# Reworking a nanobody against a Thermoprotei phosphohydrolase

The surface that this nanobody covered on its target, a phosphohydrolase from Thermoprotei, was built mostly from helices. It offered a patch of aromatic and aliphatic side chains, with charged residues nearby.

Target sequence: MVMPREPGHGWDHVERVRALSRIIAEELGGGVDTEVLDIAAILHDVGRALSPENHAEASARFAERLLRALGYPEDRIGRVVEAIRSHSFSSGRRPRSIEAAILSDADKLDALGAVGIARVFMYSGAHGRGIEESIRHFYEKILKLPSLMLTKPGRRMAEERVRIVKLFLEELEKELRDLSRGSRGSLGGGDAPGAEAR

Starting nanobody: QVQLQESGGGLVQPGGSLRLSCAASGFTIRYAFMSWVRQAPGEGREWVSAIFGDSDRTYYADSVKGRFTIARDNVKNTLYLLMDSLKSDDTAVYYCARFRLIPGSDDIEIIWGQGTQVTVSS

Modelled complex:
Amino acid sequence: MVMPREPGHGWDHVERVRALSRIIAEELGGGVDTEVLDIAAILHDVGRALSPENHAEASARFAERLLRALGYPEDRIGRVVEAIRSHSFSSGRRPRSIEAAILSDADKLDALGAVGIARVFMYSGAHGRGIEESIRHFYEKILKLPSLMLTKPGRRMAEERVRIVKLFLEELEKELRDLSRGSRGSLGGGDAPGAEAR
Amino acid sequence: QVQLQESGGGLVQPGGSLRLSCAASGFTIRYAFMSWVRQAPGEGREWVSAIFGDSDRTYYADSVKGRFTIARDNVKNTLYLLMDSLKSDDTAVYYCARFRLIPGSDDIEIIWGQGTQVTVSS
């Protein structure tokens, strides 16, 4: 039995993003179409198996066709589609609605905190990435996520969640340096910035 | 040839239960995005429930949450909808559907069953 094909992007991720989206929407106090938001959260990764490198667009097209077949109003379809298309920073699209901003923040929050640490290493294990390459990913992407938040609640939650990530990295790097010093001399392992691994 | 055949509908009293079946042929439901959709007389279509193939995660419309259960039997290649605590508002034709992105296209393929009537009446 093979693990889920996209470790860290399975349905437990979807459910956490839905929950985070609800929390953010509640803290904003109104003006959010919660059905649009929930549908977008459910469907935001559905296209990953078909087009991993452009999953946001594949997911958005699936959602568009599905909702049209279900008879949803075109304006609500448009808002779901826009939220899905713009949820990933790699899509190059900027969120244009509050629902899109919430989804973007919720998706990033799941890459932070203790859950985020676990997800990075689940992905690394499934893709042959070692600890050093995983550390580079934290510096190149994960630690930058709080500055990319679009909502006040999202930013506050990201700042809270990033604290354990920084602590974890400090301890991990210290352990690796200590091992190098103790038997093999002092080596600068894991400190150098590198290309983002995929 | 890809086909979906629903069965199990009928007349039931409020508070009753039914199990709908959707037998699939021409593809395996194990990895498919499958859904139940209903249409009441004079109304548009209403999404009811979905199950995603690679995780068996299930989702429900708020109107049926806690009362309906979607399930699949990969051995029989059959999708089920278990309906409990039925209300008059549940009266509709129930369709199962498979949704698939067409490779190399931005379009979606939808295969619908013929539908099965559920009537909740005292």
């Amino acid at each position: 039995m093979v693990m889920p094909r996209e470790p860290g992007h399975g349905w437990d991720h979807v459910e956490r993003v839905r929950a985070l989206s609800r929390i953010i929407a509640e803290e904003l106090g109104g003006g959010v179409d919660t059905e649009v938001l929930d549908i977008a959260a459910i469907l935001h990764d559905v296209g990953r198996a078909l087009s991993p490198e452009n999953h946001a667009e594949a997911s958005a097209r699936f959602a568009e066709r599905l909702l049209r077949a279900l008879g949803y109003p075109e304006d609500r379809i448009g808002r779901v589609v826009e939220a899905i298309r713009s949820h990933s920073f790699s899509s190059g699209r900027r969120p244009r609605s509050i629902e899109a901003a919430i989804l973007s923040d919720a998706d990033k929050l799941d890459a932070l905190g203790a859950v985020g640490i676990a997800r990075v290493f689940m992905y690394s294990g499934a893709h042959g990435r070692g600890i050093e390459e995983s550390i580079r990913h934290f510096y190149e992407k994960i630690l930058k996520l709080p500055s990319l938040m679009l909502t006040k609640p999202g930013r506050r939650m990201a700042e809270e969640r990033v604290r354990i990530v920084k602590l974890f990295l400090e301890e991990l790097e210290k352990e690796l340096r200590d091992l190098s010093r103790g038997s093999r001399g002092s080596l600068g392992g894991g400190d150098a910035p590198g290309a983002e691994a995929r | 040839q890809v086909q979906l055949q629903e069965s199990g509908g009928g007349l039931v009293q409020p508070g009753g239960s039914l199990r709908l079946s959707c037998a699939a042929s021409g593809f395996t439901i194990r990895y498919a995005f499958m859904s139940w959709v209903r249409q009441a007389p004079g109304e548009g279509r209403e999404w009811v429930s979905a199950i995603f193939g690679d995780s068996d995660r299930t989702y429900y419309a708020d109107s049926v949450k806690g009362r309906f259960t979607i399930a699949r039997d990969n051995v029989k290649n059959t999708l089920y909808l278990l309906m409990d605590s039925l209300k008059s508002d549940d009266t509709a034709v129930y369709y199962c559907a498979r949704f698939r992105l067409i490779p190399g296209s931005d379009d979606i393929e939808i295969i619908w069953g013929q539908g099965t009537q559920v009537t909740v009446s005292s």

All structures and changes in binding described here were computed by a model that judged predicted interfaces, and none was measured. Numbering runs sequentially along each chain, without an antibody scheme. A script made each variant from the incumbent, the best design up to that point.

## F52H + R57A

The first variant changed two residues in the binder's CDR2 loop. F52 had rested against target W11 and V46, and R57 also lay against W11. The variant was predicted to bind less tightly than the starting design, which remained the incumbent.

No reliable pose emerged. Histidine is smaller and more polar than phenylalanine, and alanine has little reach, so the pair may have left the target's tryptophan poorly covered.

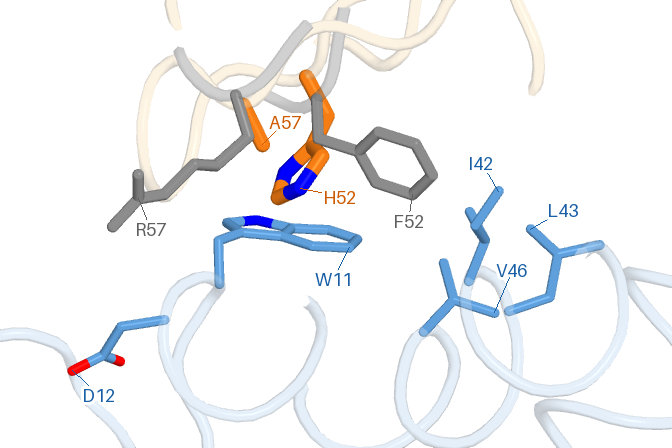
F52H + R57A laid onto the earlier pose near target W11, I42 and V46, with old side chains gray, new ones orange and target residues blue. Here and below, any dashes link polar atoms that lie close in one sampled model; the discussion ignores those that don't recur across predictions.

## F52P + F99R

Proline replaced binder F52 beside target W11 and V46, while arginine replaced F99, a CDR3 residue lying against target F62 and L66. Predicted binding deteriorated, and the variant was dropped.

The model could not place it with confidence. Losing aromatic rings from a greasy surface was a plausible cost, as was bringing a charge into it.

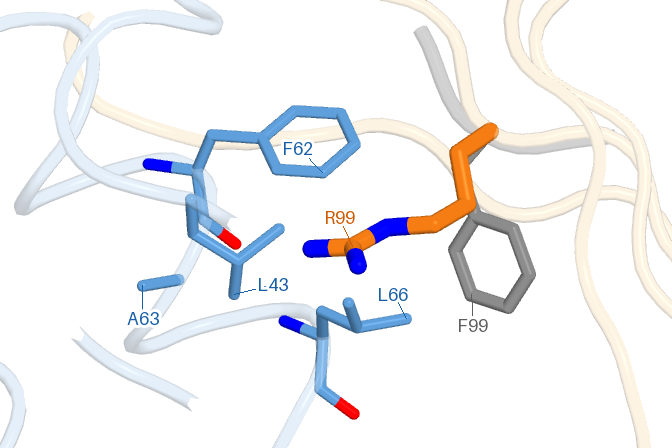
F99R laid onto the earlier pose, beside target L43, F62 and L66.

## L101K + D107R

In CDR3, binder L101 had touched target L50 and F62, and D107 had formed a salt bridge with target R65. The computed verdict on making both positive was a probable impairment, so the incumbent stayed.

The pose was uncertain, but added positive charge may have been unwelcome near target R61 and R65.

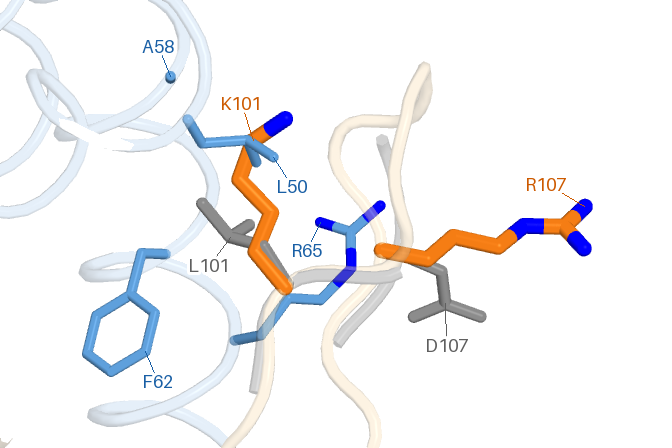
L101K + D107R laid onto the earlier pose, beside target L50, F62 and R65.

## Y59P + D107E

Binder Y59 had leaned on target W11, R18 and I42, while D107 paired with target R65. With both changes applied, modelled binding was roughly maintained, which did not displace the incumbent.

The pose shifted. Binder P59 met target I39, E107 had no lasting partner, and framework W47 reached target Y72. The new packing may have offset the lost salt bridge.

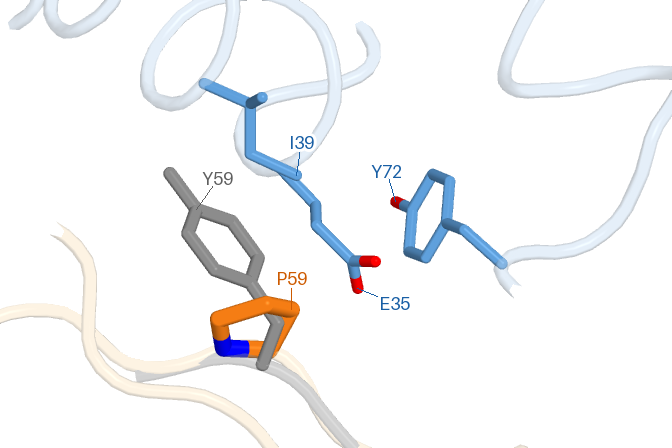
Y59P near target E35, I39 and Y72, with the old binder laid onto the new pose.

## L101P + I110E

Both changes fell in CDR3, where L101 lay against target L50 and F62 and I110 only grazed target A69. This variant was predicted to bind more tightly and became the incumbent.

Binder P101 kept target F62, and E110 still grazed A69. As the pose shifted, binder F33 gained target L43 and W47 gained target G71 and Y72, while binder R45 lost its hydrogen bond to the A69 backbone. Proline restricts a backbone and may have favored this seating, though neither change was tested alone.

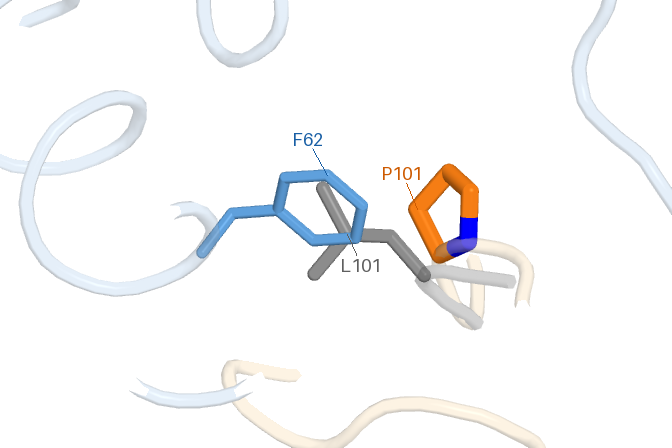
L101P beside target F62, with the old binder laid onto the new pose.

## R30E + P101L

Binder R30, in CDR1, had no stable contact with the target, while P101 sat against target F62. After the charge reversal and the return to leucine, computed binding deteriorated, and neither was kept.

Binder L101 regained target L50, but the pose moved and binder W47 lost target G71 and Y72. That supported the idea that proline helped through overall seating, although R30E could also have contributed.

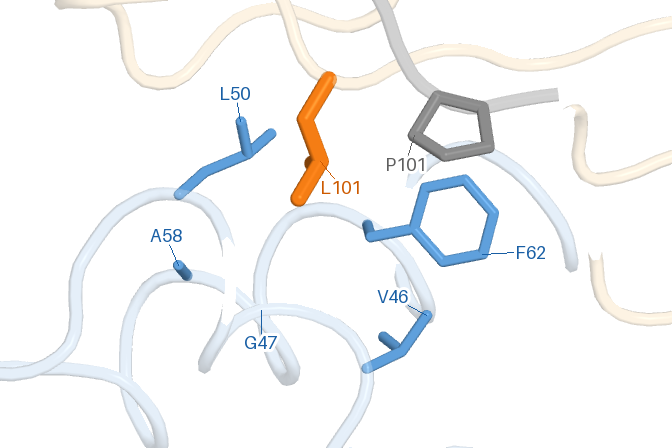
P101L among target V46, L50 and F62.

## S35K + R100S

Binder S35, in CDR1, had brushed target L70, and R100, in CDR3, had rested on target V2. The prediction was a probable impairment, and the incumbent stood.

Binder K35 only skimmed target A69 and L70, and S100 skimmed F62. Despite gains elsewhere, binder W47 again lost target G71 and Y72. A long, charged lysine may have fitted poorly beside nonpolar residues.

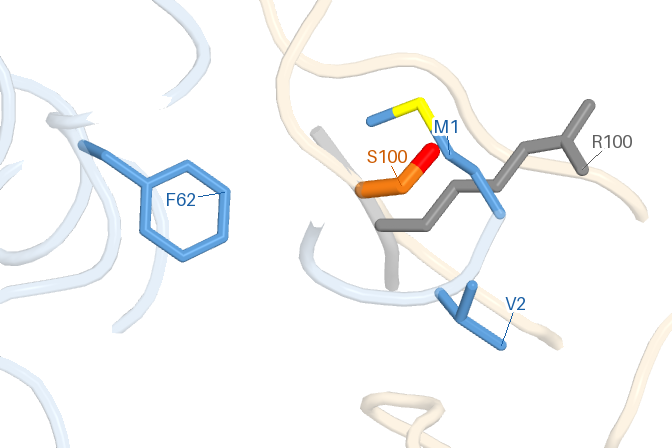
R100S near target M1, V2 and F62.

## S35I + I102D

Both binder residues had made only glancing contact, S35 with target L70 and I102 with target L50. With these changes, binding was expected to be about maintained, so they were not carried forward.

In a different pose, binder I35 grazed target L66 and D102 found no steady partner. Neither position engaged the target much before or after, which may explain the tie.

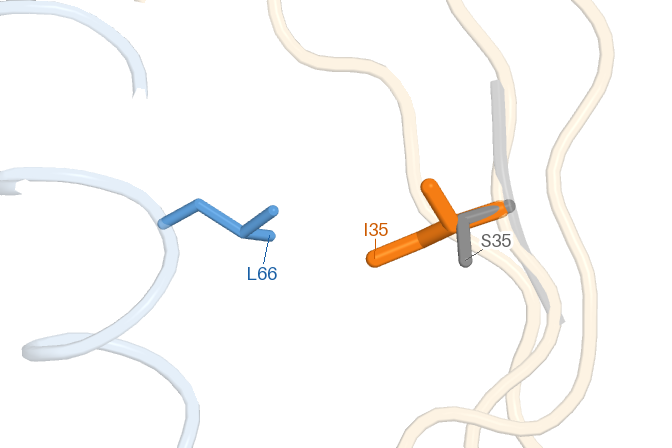
S35I beside target L66, with the old binder laid onto the new pose.

## F52K + R100Y

In the incumbent, binder F52 lay against target I39 and I42, and R100 against target V2. The variant was predicted to bind far less tightly and was discarded.

There was no dependable pose to inspect. Histidine, proline and now lysine at binder position 52 had all appeared in losing variants, suggesting a need for a hydrophobic side chain, although each came with a second change.

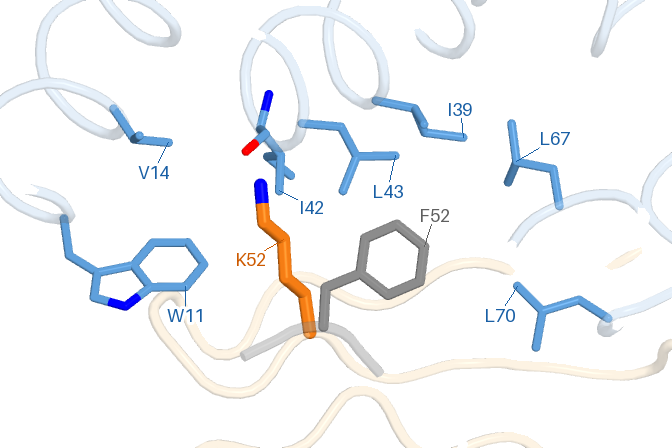
F52K laid onto the earlier pose, among target I39, I42, L67 and L70.

## T58A + R100G

Binder T58, in CDR2, had no persistent target contact, while R100 touched target V2. After both were trimmed, predicted binding improved, making this the new incumbent.

Binder A58 stayed unengaged and G100 hardly reached target F62. Framework V37 regained target L70, while binder F52 lost target I42 and Y59 lost a hydrogen bond to target D38. These contacts did not explain the gain. Glycine may have let the loop settle more easily next to P101.

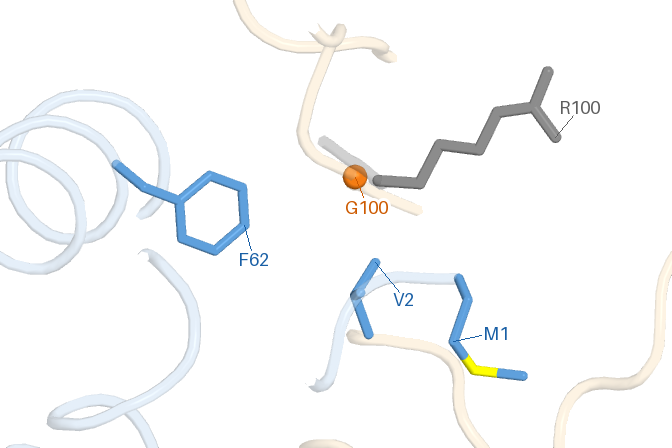
R100G near target M1, V2 and F62.

## Y59M + G100I

Binder Y59 now spread across target E35, D38, I39 and I42, while G100 brushed target F62. The model pointed to a large impairment, and the incumbent was retained.

Binder M59 lay against target L67 and Y72 instead, I100 made only faint contact, and W47 lost target G71 and Y72. Methionine may have abandoned the tyrosine's patch and crowded the tryptophan, while isoleucine may have strained CDR3.

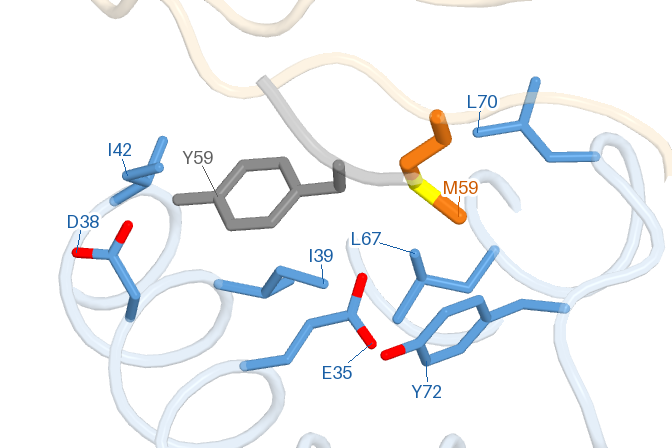
Y59M among target E35, D38, I39, L67 and Y72.

## I108H + E110M

In CDR3, I108 had nestled against target F62, R65 and L66, whereas E110 scarcely reached target A69. With both replaced, computed binding was sharply reduced, and the variant was set aside.

Its placement was unresolved. The likelier cause was I108H, which put a polar ring where a branched hydrocarbon had covered a largely nonpolar surface.

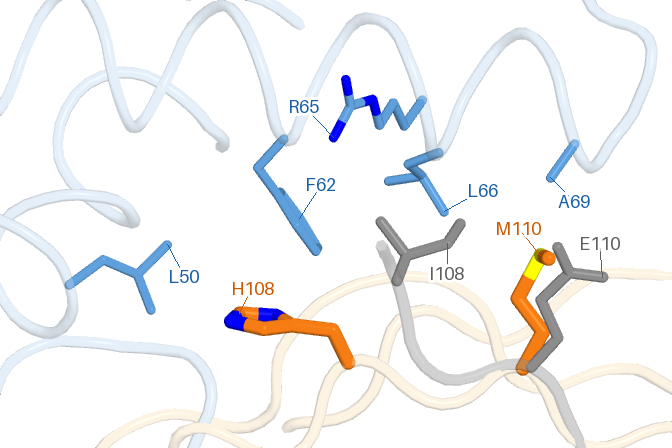
I108H + E110M laid onto the earlier pose, beside target F62, R65, L66 and A69.

## F33W + D106W

Binder F33, in CDR1, had been surrounded by target V2, W11, L43, V46, F62 and L66. Binder D106 had made a salt bridge to target R61 and a backbone hydrogen bond to R65. The double tryptophan variant was predicted to bind less tightly and was not kept.

Binder W33 touched target I42 and L43, while W106 lay on target A58 and R61 without a salt bridge. The larger ring probably fitted the phenylalanine's niche less well, and the lost charge pairing may have added to the cost.

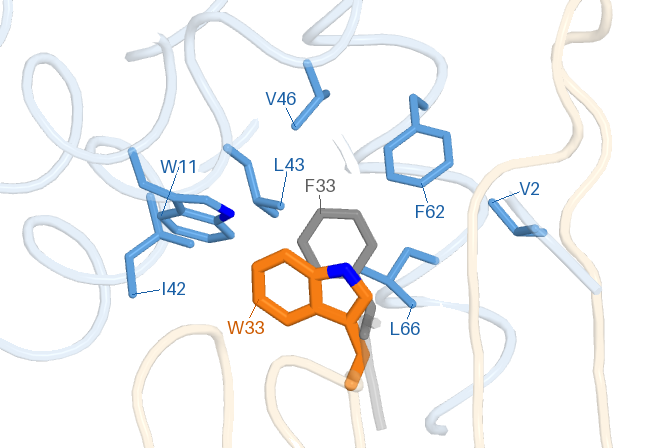
F33W among target W11, I42, L43, F62 and L66.

## G53E + S55Y

In CDR2, G53 had just reached target W11, and S55 had hydrogen-bonded to target E15. Modelled binding deteriorated after these changes, leaving the incumbent in place.

Binder Y55 settled against target W11, and E53 grazed M3. The pose shifted, costing contacts with target V46, L70 and G71 and bringing binder D62 near the similarly charged target E35. That disruption may have outweighed the new contacts.

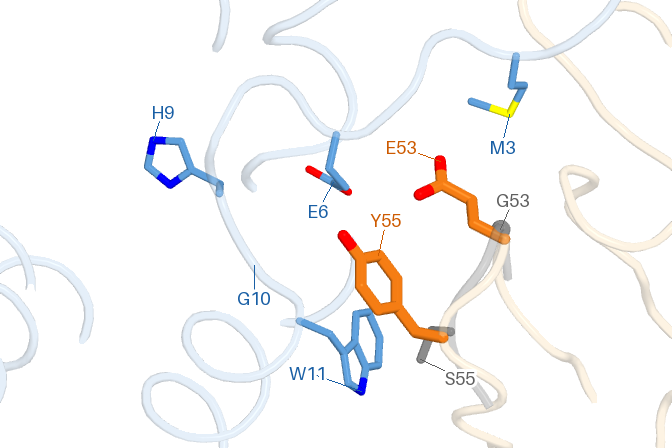
G53E + S55Y near target M3, E6 and W11, with the old binder laid onto the new pose.

## R57D + E110Y

Binder R57 had formed a salt bridge with target D38 and lain against R18, close to the positive charges of both R18 and R22. Binder E110 skimmed target A69. The computed result was a severe impairment, and neither change survived.

No trustworthy pose was found. Aspartate might have suited the target's arginines, but it could also have repelled D38. The tyrosine's share was unclear.

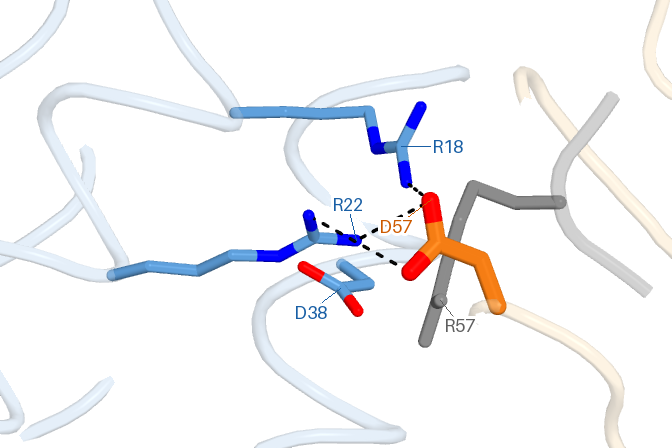
R57D near target R18, R22 and D38.

## S35T + G100R

Binder S35 now rested on target L70, and G100 lightly touched target F62. With threonine added and arginine restored, predicted binding was reduced, so the incumbent held.

Both new side chains made only marginal contact. Binder F52 gained target W11 and I42, but it and binder V37 lost target L70. The result fitted a preference for glycine at 100, though threonine may also have disturbed the packing around L70.

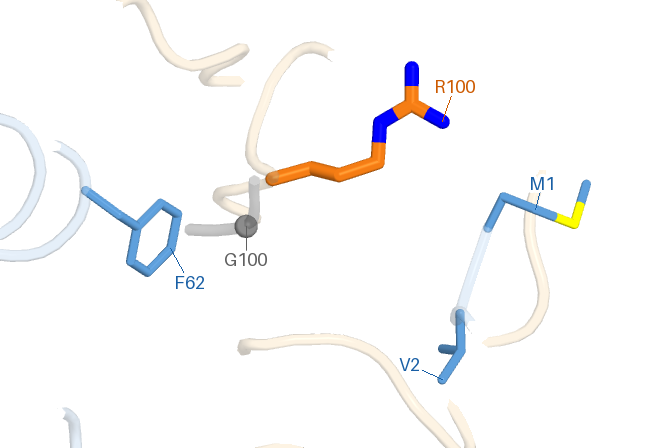
G100R near target M1, V2 and F62.

## G53L + R57K

Binder G53 had barely met target W11, while R57 bridged to target D38 close to R18 and R22. This variant was predicted to bind more tightly and took over as incumbent.

Binder L53 packed against target V2, M3 and W11. K57 only brushed target R18 and D38, while binder S55 and Y59 gained hydrogen bonds to R18 and D38, respectively. Leucine probably filled unused hydrophobic space, and lysine may have eased repulsion, but their contributions could not be separated.

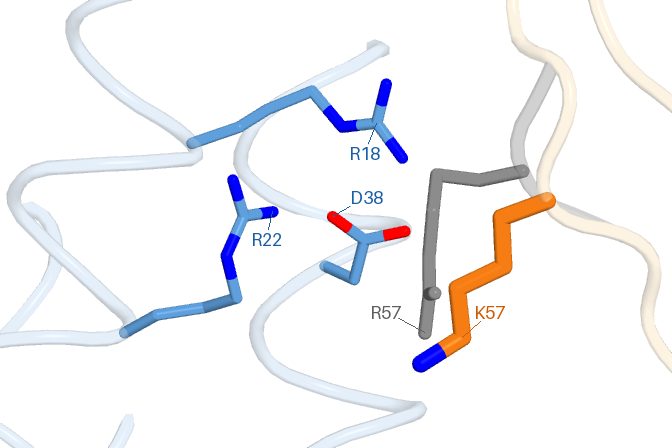
R57K near target R18, R22 and D38.

## G53L + R57K + T58A + R100G + P101 and E110 together

That last incumbent was the best design overall. It carried L101P + I110E, T58A + R100G and G53L + R57K, and was predicted to bind far better than the starting nanobody, with a confidently modelled interface.

Final sequence: QVQLQESGGGLVQPGGSLRLSCAASGFTIRYAFMSWVRQAPGEGREWVSAIFLDSDKAYYADSVKGRFTIARDNVKNTLYLLMDSLKSDDTAVYYCARFGPIPGSDDIEEIWGQGTQVTVSS

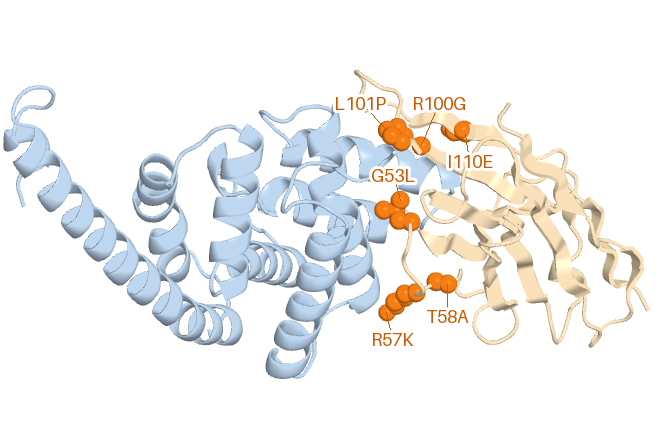
The whole final complex, with the target pale blue, the binder pale orange and side chains that differ from the start as orange spheres.

## What this target wants from a binder

The predictions favored broad hydrophobic coverage of target F62, L66 and L70, supplied by binder F33, F52, F99 and I108. Framework W47 extended that coverage to the target loop around G71 and Y72, a contact that shrank in several losing variants. Binder L53 added nonpolar packing on target V2, M3 and W11.

Around this core, the favored design paired binder D106 and D107 with target R61 and R65, although one variant lost the latter bridge and tied. Hydroxyl-bearing binder S55 and Y59 hydrogen-bonded to target R18 and D38, with lysine nearby at 57. In CDR3, the predictions preferred glycine and proline at 100 and 101, perhaps for loop shape.

They argued against polar or charged replacements at binder 52, 99 and 108, a larger ring at 33, an acid at 57, bulk at 100 and added positive charge facing target R61 and R65. Because every change was tested with a partner, each of these preferences remains an inference.